The target was the outer membrane lipoprotein-sorting protein of Flavilitoribacter nigricans.

Target sequence: MVLGLTALQLNAQDDAAVEAAKKQEVWEETVSYAGRFQVSAPGYMVEKTDTLETKLGQQVNHTFFYQSPDKKSDNLFYMVSYVDYPEGTMHMDSVDLLGEFFEASAEEAAFSITGDLVYSNPRDWNGYPGQVWRVDYLKGQAIIKTRAFLVENRYYTIQTIMLRDNSLNPSTQKFFDSFYLLDGDASGN

Starting nanobody, numbered sequentially like the target: QVKLEESGGGLVQAGGSLRLSCAASERPSDGMIFAWFRQAPGAEREFVAVIQWDKPKAYYADSVKGRFTISRDNAKVTVYLQMNNLKREDTAVYFCAVKVITAEDLFPFEKPYWGQGTQVTVSS

A model of the two together, with the target as the first chain:
């Protein structure tokens, strides 16, 4: 479904943010009203938008990104992404179609980086349908852990990237648990 | 950085065949993914085919499935697109692209490098 897309591109060369994080790992809150979320990471996350080409057409992908300054850090990268699909295109009431969507997303995530999908399991988040998966890449030297879920027509992914030696780090769960939907969006109070 | 040079485009009659080549300036790393895209006049660039270098698994756009084949030649550091049973709708500039992931950077979402493109024109 999403195969052959131009991958989301992020600029990991923001040296000023990298230098600030090196001095002290202080977790900061990032709030996105347009994204309807709040999350904490070891520094402020920077937003970038890009076009995601999918089988459903071109969609705008919003990515919030933090790069750790030190390879000894628990995670090298922290990311939150969201994409709004057109109304009526997501099958919230079809468990089989949603399951196929999430499995395709996990498979594309592995394919797009020449990685190996180590596991992929359904896992609801706050009552929303979701999936968790792990991709190992660079011959197992690096790992991406992903939590994905669908809130109506908005698809969220929450990800960390770590070196193999840090595969059991506690910061990934801290990051995942810090993600929080905001109330009072444009659709209501 | 990686430079890509496409070749093999040209004028061909409907039902004919062409083979495009994309030569890379550097030997690919473990994390290289090559793709072909095309762009017709006045249209958005669209996906055609993609291949992982080390695990030569390939995927195709529905519009070319069964007619086009992407492949690689490890020794020549070259990716090919064999295009059979060409149709007028296949007329476009064809671009090769590569995404590179390295142990040095570790960030897997780098922007691809693009070739300059090669014109394919299918006449009736």
């Amino acid at each position: 479904m999403v195969l052959g897309l131009t991958a989301l591109q992020l600029n990991a060369q923001d040296d000023a943010a990298v230098e600030a994080a090196k001095k002290q790992e202080v977790w900061e809150e990032t709030v996105s009203y347009a994204g309807r979320f709040q999350v904490s990471a070891p520094g402020y996350m920077v937003e970038k938008t890009d076009t995601l080409e999918t089988k459903l057409g071109q969609q705008v992908n919003h990515t919030f990104f933090y790069q750790s300054p030190d390879k000894k850090s628990d995670n090298l990268f922290y990311m939150v992404s969201y994409v709004d699909y057109p109304e009526g295109t997501m099958h919230m009431d079809s468990v089989d179609l949603l399951g196929e969507f999430f499995e395709a997303s996990a498979e594309e995530a592995a394919f797009s980086i020449t990685g190996d999908l180590v596991y992929s399991n359904p896992r609801d988040w706050n009552g929303y349908p979701g999936q968790v998966w792990r991709v190992d890449y660079l011959k197992g030297q690096a790992i991406i852990k992903t939590r994905a879920f669908l809130v109506e027509n908005r698809y969220y992914t929450i990800q960390t990237i770590m070196l193999r030696d840090n595969s059991l780090n506690p910061s990934t769960q801290k990051f995942f648990d810090s993600f929080y939907l905001l109330d009072g969006d444009a659709s209501g109070n | 950085q990686v430079k890509l040079e496409e070749s093999g485009g040209g004028l061909v009659q409907a039902g004919g065949s062409l083979r495009l080549s994309c030569a890379a300036s550097e030997r690919p790393s473990d994390g290289m993914i090559f793709a072909w895209f095309r762009q017709a006049p006045g249209a958005e660039r669209e996906f055609v085919a993609v291949i992982q270098w080390d695990k030569p698994k390939a995927y195709y756009a529905d519009s070319v499935k069964g007619r086009f084949t992407i492949s690689r030649d490890n020794a020549k550091v070259t990716v090919y697109l064999q295009m059979n049973n060409l149709k007028r709708e296949d007329t476009a500039v064809y671009f090769c692209a590569v995404k590179v992931i390295t142990a040095e950077d570790l960030f897997p979402f780098e922007k691809p490098y693009w070739g300059q493109g090669t014109q394919v024109t299918v006449s009736s």

Every structure and every effect on binding here was a computer prediction, not a measurement.

## Design 1: A58T, A103L

A58 in the binder's CDR2 had no steady contact, and A103 in CDR3 grazed target L138. I'd call this pair a predicted loser for binding, so the starting nanobody remained the parent sequence, the best so far. L103 packed against target L138 and Q141 and made a backbone hydrogen bond to K71, while T58 stayed free. Binder P108, however, left target I113 and Y137. The contacts alone didn't settle the cause.

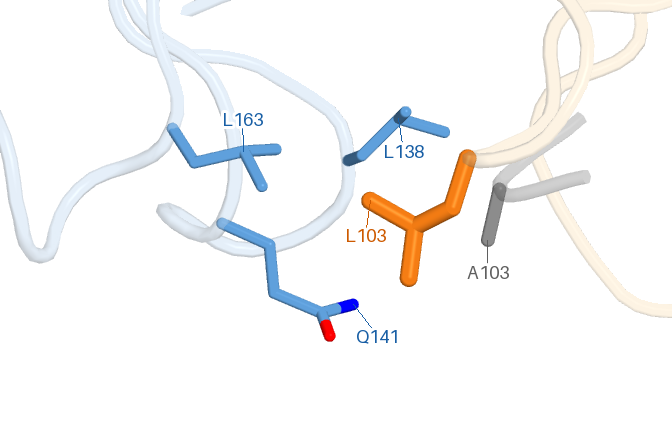
A103L is shown with target L138, Q141 and L163, the old side chain gray, the new one orange and target residues blue. Here and below, any dashes link polar atoms that lie close in one sampled model; the description keeps to bonds found in a majority of the models.

## Design 2: G31S, A58T

G31 in CDR1 brushed target T114, and A58 had no regular partner. The binder bearing these edits was predicted to perform like the parent sequence, which stayed. S31 still only brushed T114 and T58 found nothing, consistent with an essentially unchanged interface.

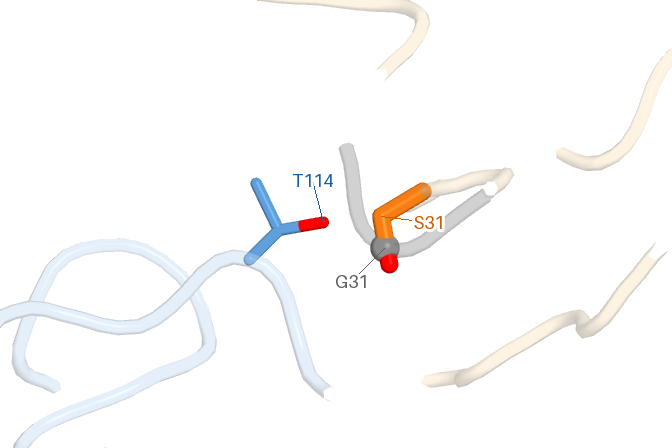
G31S is shown with target T114.

## Design 3: K55R, P56G

In CDR2, K55 formed a salt bridge with target D116, while P56 made no lasting contact. The predicted binding outcome was a gain, and this became the parent sequence. R55 kept the bridge, packed on target T114 and hydrogen-bonded to the G115 backbone. Arginine's broad guanidinium group can serve several partners at once, which probably helped, though G56 may have contributed flexibility without touching the target.

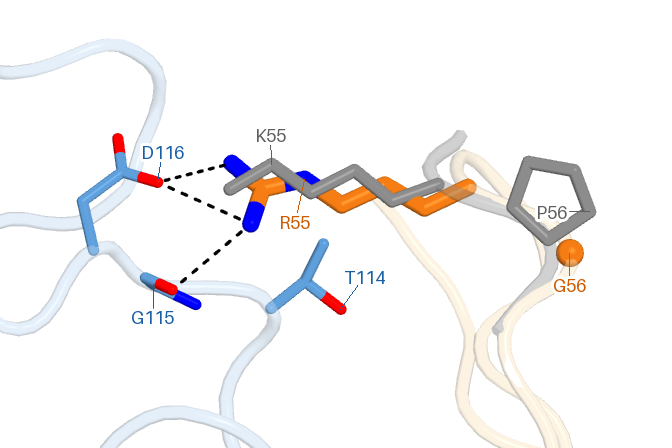
K55R and P56G are shown with target T114, G115 and D116.

## Design 4: G31S, A103L, E110D

Binder A103 grazed target L138, while G31 and CDR3's E110 had no steady contacts. I'd call the trio a predicted winner, and all three were carried forward. L103 packed against target L138 and Q141, S31 brushed I113, T114 and L138, and D110 stayed free. Binder P108 again left target I113 and Y137, and binder F37 left target E53. Since L103 had also appeared in a loser, its value seemed to depend on the accompanying edits.

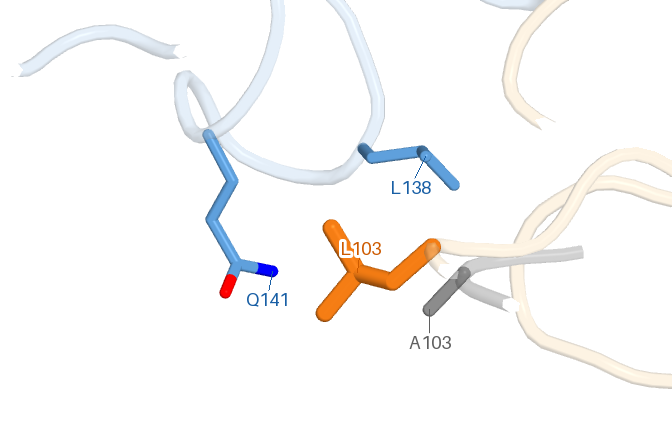
A103L is shown with target L138 and Q141.

## Design 5: L106Y, F107V

In CDR3, L106 made a backbone hydrogen bond to target Y137, and F107 lay on the target's strand residues F77 and M79. This binder was predicted to underperform the parent sequence and was dropped. The pose shifted: Y106 lost the hydrogen bond, and V107 held only F77. Valine was probably too short to span that hydrophobic surface, and tyrosine may have fitted poorly. A new salt bridge from binder E104 to target K71 evidently didn't compensate.

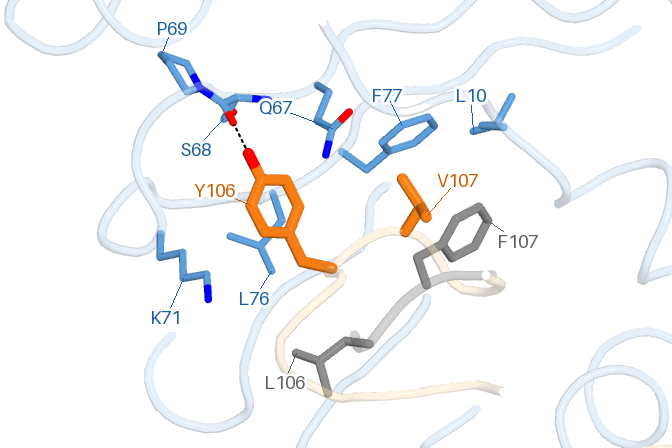
L106Y and F107V are shown with target residues including K71, L76 and F77, the old binder laid onto the new pose.

## Design 6: A58P, Y59F

In CDR2, A58 grazed the target's helix residue F111 and Y59 packed against it. The predicted outcome was a large loss, leaving the parent sequence in place. Both contacts survived, and binder D30 even gained target K139, so the contacts didn't explain it. Proline, which restricts the backbone and lacks an amide hydrogen, may have strained this part of the nanobody, but it wasn't tested alone.

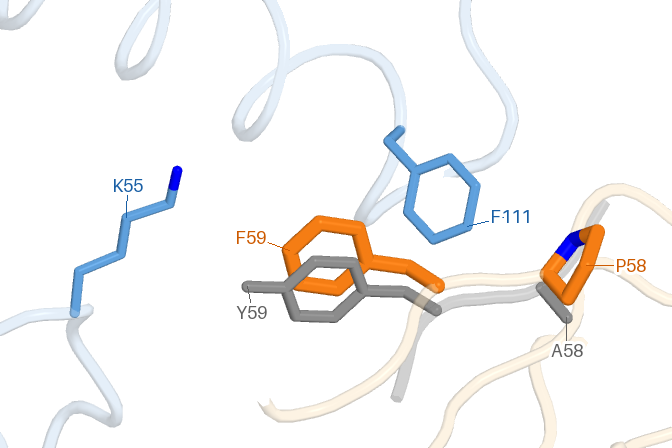
Y59F and A58P are shown with the target's K55 and F111.

## Design 7: I101M, F107W

In CDR3, I101 packed on target I113, Y137 and L138, and F107 on F77 and M79. I'd call these edits a loser for predicted binding, and neither was kept. W107 extended to target F65, but M101 gave up L138. Flexible methionine may have fitted less snugly than branched isoleucine, or tryptophan may have been too bulky.

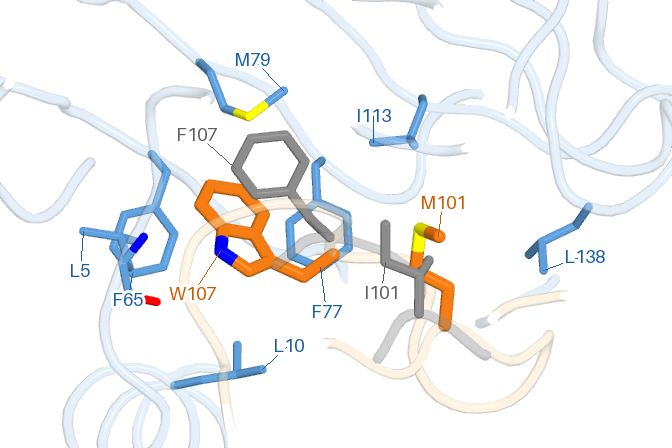
F107W and I101M are shown with target residues including F65, F77, M79, I113 and L138.

## Design 8: P28V, D54E

Neither P28 in CDR1 nor D54 in CDR2 touched the target consistently. The binder bearing these edits outperformed the parent sequence in the prediction and replaced it. V28 remained free, and the longer E54 just reached target T114. So little contact hardly explained the gain, which may have come from a change in loop shape.

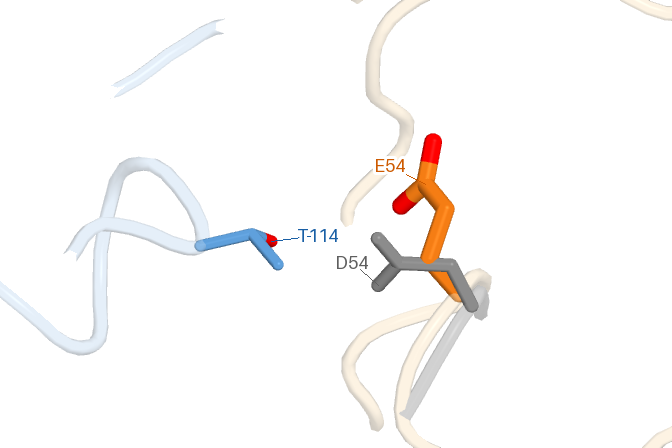
D54E is shown with target T114.

## Design 9: A58T, D105N

Binder A58 and CDR3's D105 both lacked steady partners. The computed binding outcome was a wash, so the parent sequence stood. T58 brushed target F111, N105 stayed free, and binder F109 slipped off target F77. Neither edited position appeared to bear much load.

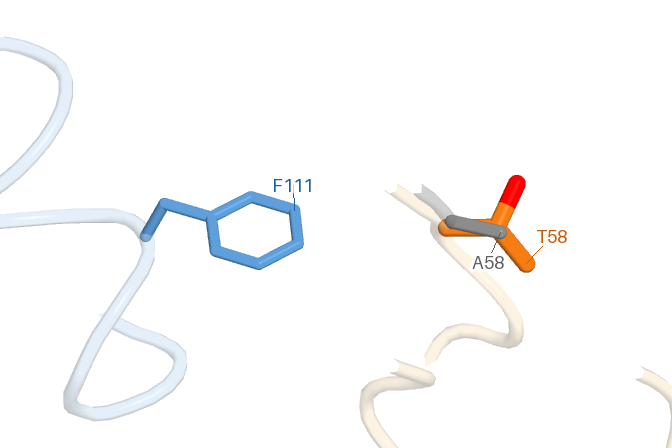
A58T is shown with target F111.

## Design 10: K99P, L103Y, F109I, K111S

All four edits fell in CDR3. K99 hydrogen-bonded to the backbone of target S112, and L103 packed on L138 and Q141. Binder F109 lay across target K48, T63, F65, F77 and M79, while binder K111 grazed D50. I'd call this set a heavy predicted loser, and it was discarded. The binder could no longer be placed reliably, so no new contacts could be read. Losing the lysine's hydrogen bond and the aromatic ring at 109 were plausible causes, though no edit was isolated.

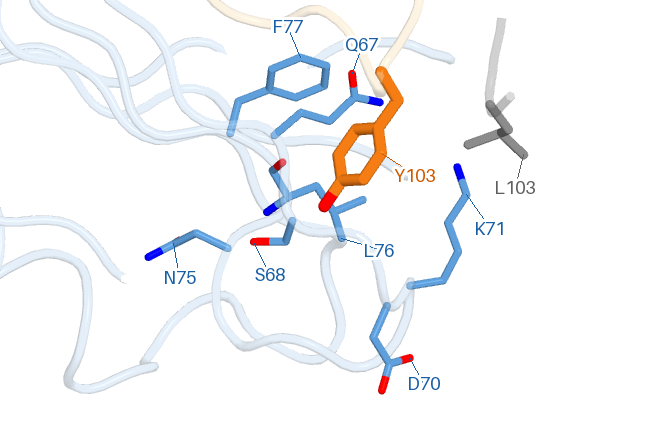
L103Y is shown with target residues including K71, L76 and F77, the variant laid onto the earlier design's pose.

## Design 11: R55I, K57V

Binder R55 engaged target T114, G115 and D116, and K57 packed on target F111. This binder was predicted to fall far below the parent sequence, which was retained. I55 made no steady contact, and V57 only grazed F111. CDR3 contacts also rearranged, with K99 losing its hydrogen bond to target S112. Isoleucine can make neither a salt bridge nor a side-chain hydrogen bond, which likely accounted for much of the loss.

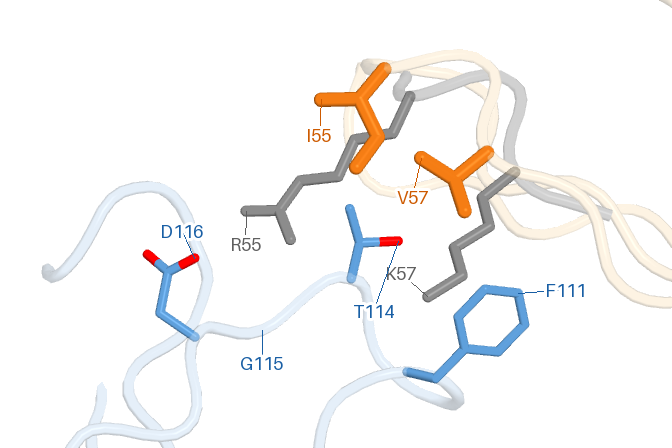
R55I and K57V are shown with target F111, T114, G115 and D116.

## Design 12: S31L, K57R

In the parent sequence, S31 now hydrogen-bonded to target T114, and K57 rested on target F111. The predicted outcome was a loss, and the edits were dropped. R57 kept its contact, while L31 traded the hydrogen bond for packing on T114 and L138. Binder L103 lost target L138 and Q141, suggesting that the larger L31 competed with it for space.

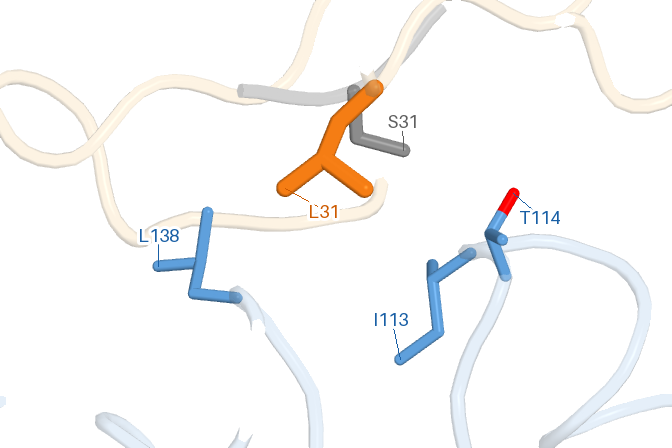
S31L is shown with target I113, T114 and L138.

## Design 13: S31G, I33L, L103R

In CDR1, S31 hydrogen-bonded to target T114 and I33 packed on S112, while CDR3's L103 lay against L138 and Q141. I'd call the combination a predicted loser, so the parent sequence held. The pose moved, G31 lost contact, and L33 added target F111. R103 hydrogen-bonded to Q141 but left L138, and binder F109 lost target K48 and F65. Giving up the serine hydroxyl and that hydrophobic packing probably outweighed the additions.

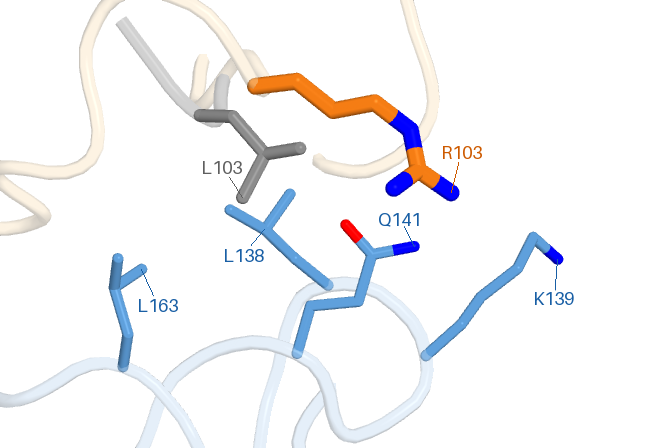
L103R is shown with target L138, K139, Q141 and L163.

## Design 14: Q52T, R55Q, F107V, F109M

In CDR2, Q52 packed on target F111 and T114 and hydrogen-bonded to the F111 backbone, while R55 held T114, G115 and D116. Binder F107 and F109 covered the target's strands, including F65, F77, M79 and I161. This binder badly underperformed the parent sequence in the prediction and was set aside. T52 lost the hydrogen bond, neutral Q55 lost the salt bridge, V107 left M79, and M109 merely brushed K48 and T63. Weakening the polar and aromatic anchors together likely explained the size of the drop.

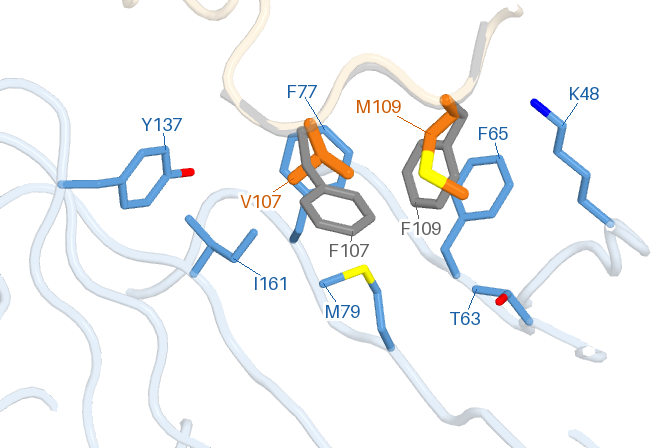
F109M and F107V are shown with target residues including F65, F77, M79 and I161.

## Design 15: I33L, E54F, K57W, F109R

Binder I33 packed on target S112, E54 grazed T114, K57 lay on F111, and F109 covered the patch around F65, F77 and M79. The predicted outcome was a large loss, and nothing was carried forward. No trustworthy pose emerged. A charged arginine was probably ill suited to that hydrophobic patch, though the bulky CDR2 replacements may have shared the blame.

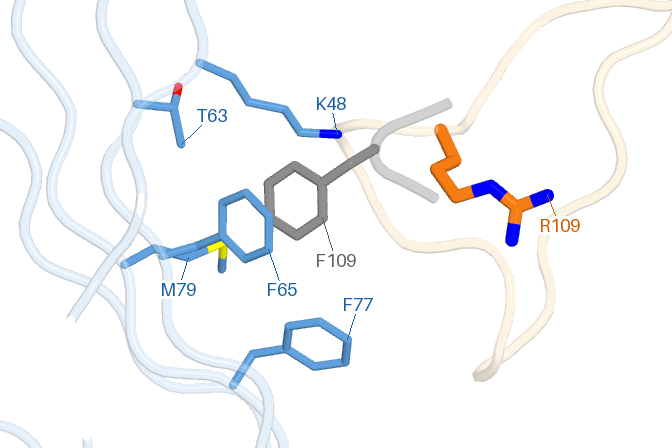
F109R is shown with target K48, T63, F65, F77 and M79.

## Design 16: A58T, Y59R, K111E, P112Y

Binder A58, Y59 and P112 had no steady contacts in the parent sequence, and binder K111 grazed target D50. I'd call these edits a predicted winner, and all were kept. R59 formed a salt bridge with target E108 and packed on target F111, which T58 also brushed. Binder E111 bridged to target K48, while Y112 stayed free. Complementary charges seemed the likeliest reason, especially as A58T had appeared in designs that gained nothing, but neither bridge was tested alone.

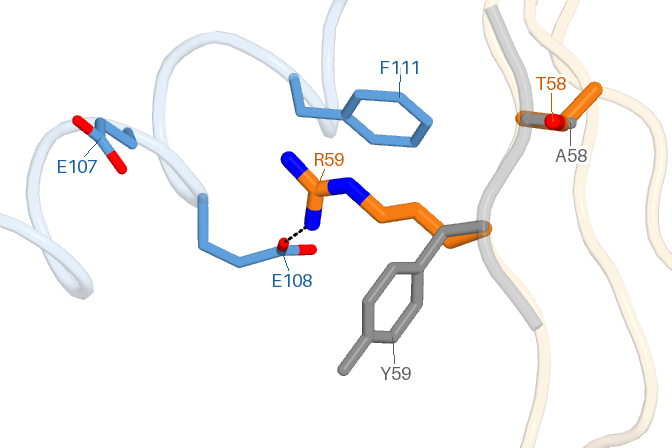
Y59R and A58T are shown with target E107, E108 and F111.

## What this target wants

Design 16 was the best overall, with a confidently modelled interface and far better predicted binding than the start. It carried P28V, G31S, D54E, K55R, P56G, A58T, Y59R, A103L, E110D, K111E and P112Y.

Final sequence: QVKLEESGGGLVQAGGSLRLSCAASERVSDSMIFAWFRQAPGAEREFVAVIQWERGKTRYADSVKGRFTISRDNAKVTVYLQMNNLKREDTAVYFCAVKVITLEDLFPFDEYYWGQGTQVTVSS

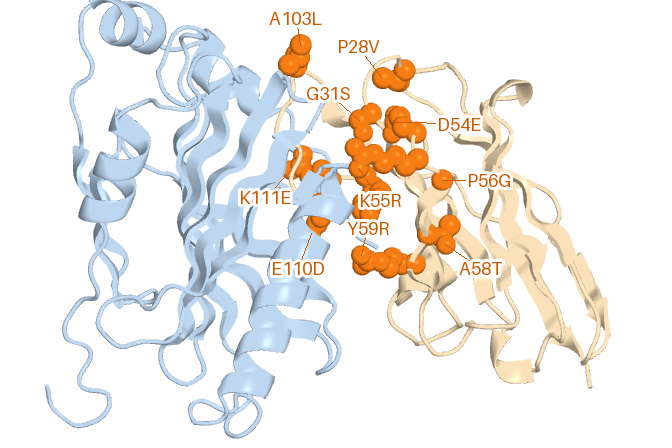
The whole final complex is shown, the target pale blue, the binder pale orange and side chains differing from the start as orange spheres.

The predictions favored a hydrophobic CDR3: phenylalanines at binder 107 and 109 over target F65, F77 and M79, with I101, L103 and L106 around target Y137 and L138. Along the target's helix from F111 to I113, they favored packing from binder I33 and V50, with Q52 and K99 hydrogen-bonding to the target backbone. Around these, they favored a small polar serine at binder 31 and matched charges: binder R55 to target D116, R59 to E108, and E111 to K48.

Because edits always came in groups, the warnings are inferences too. The predictions argued against removing the charge at binder 55, replacing either CDR3 phenylalanine, crowding position 31, or introducing proline at 58 or 99.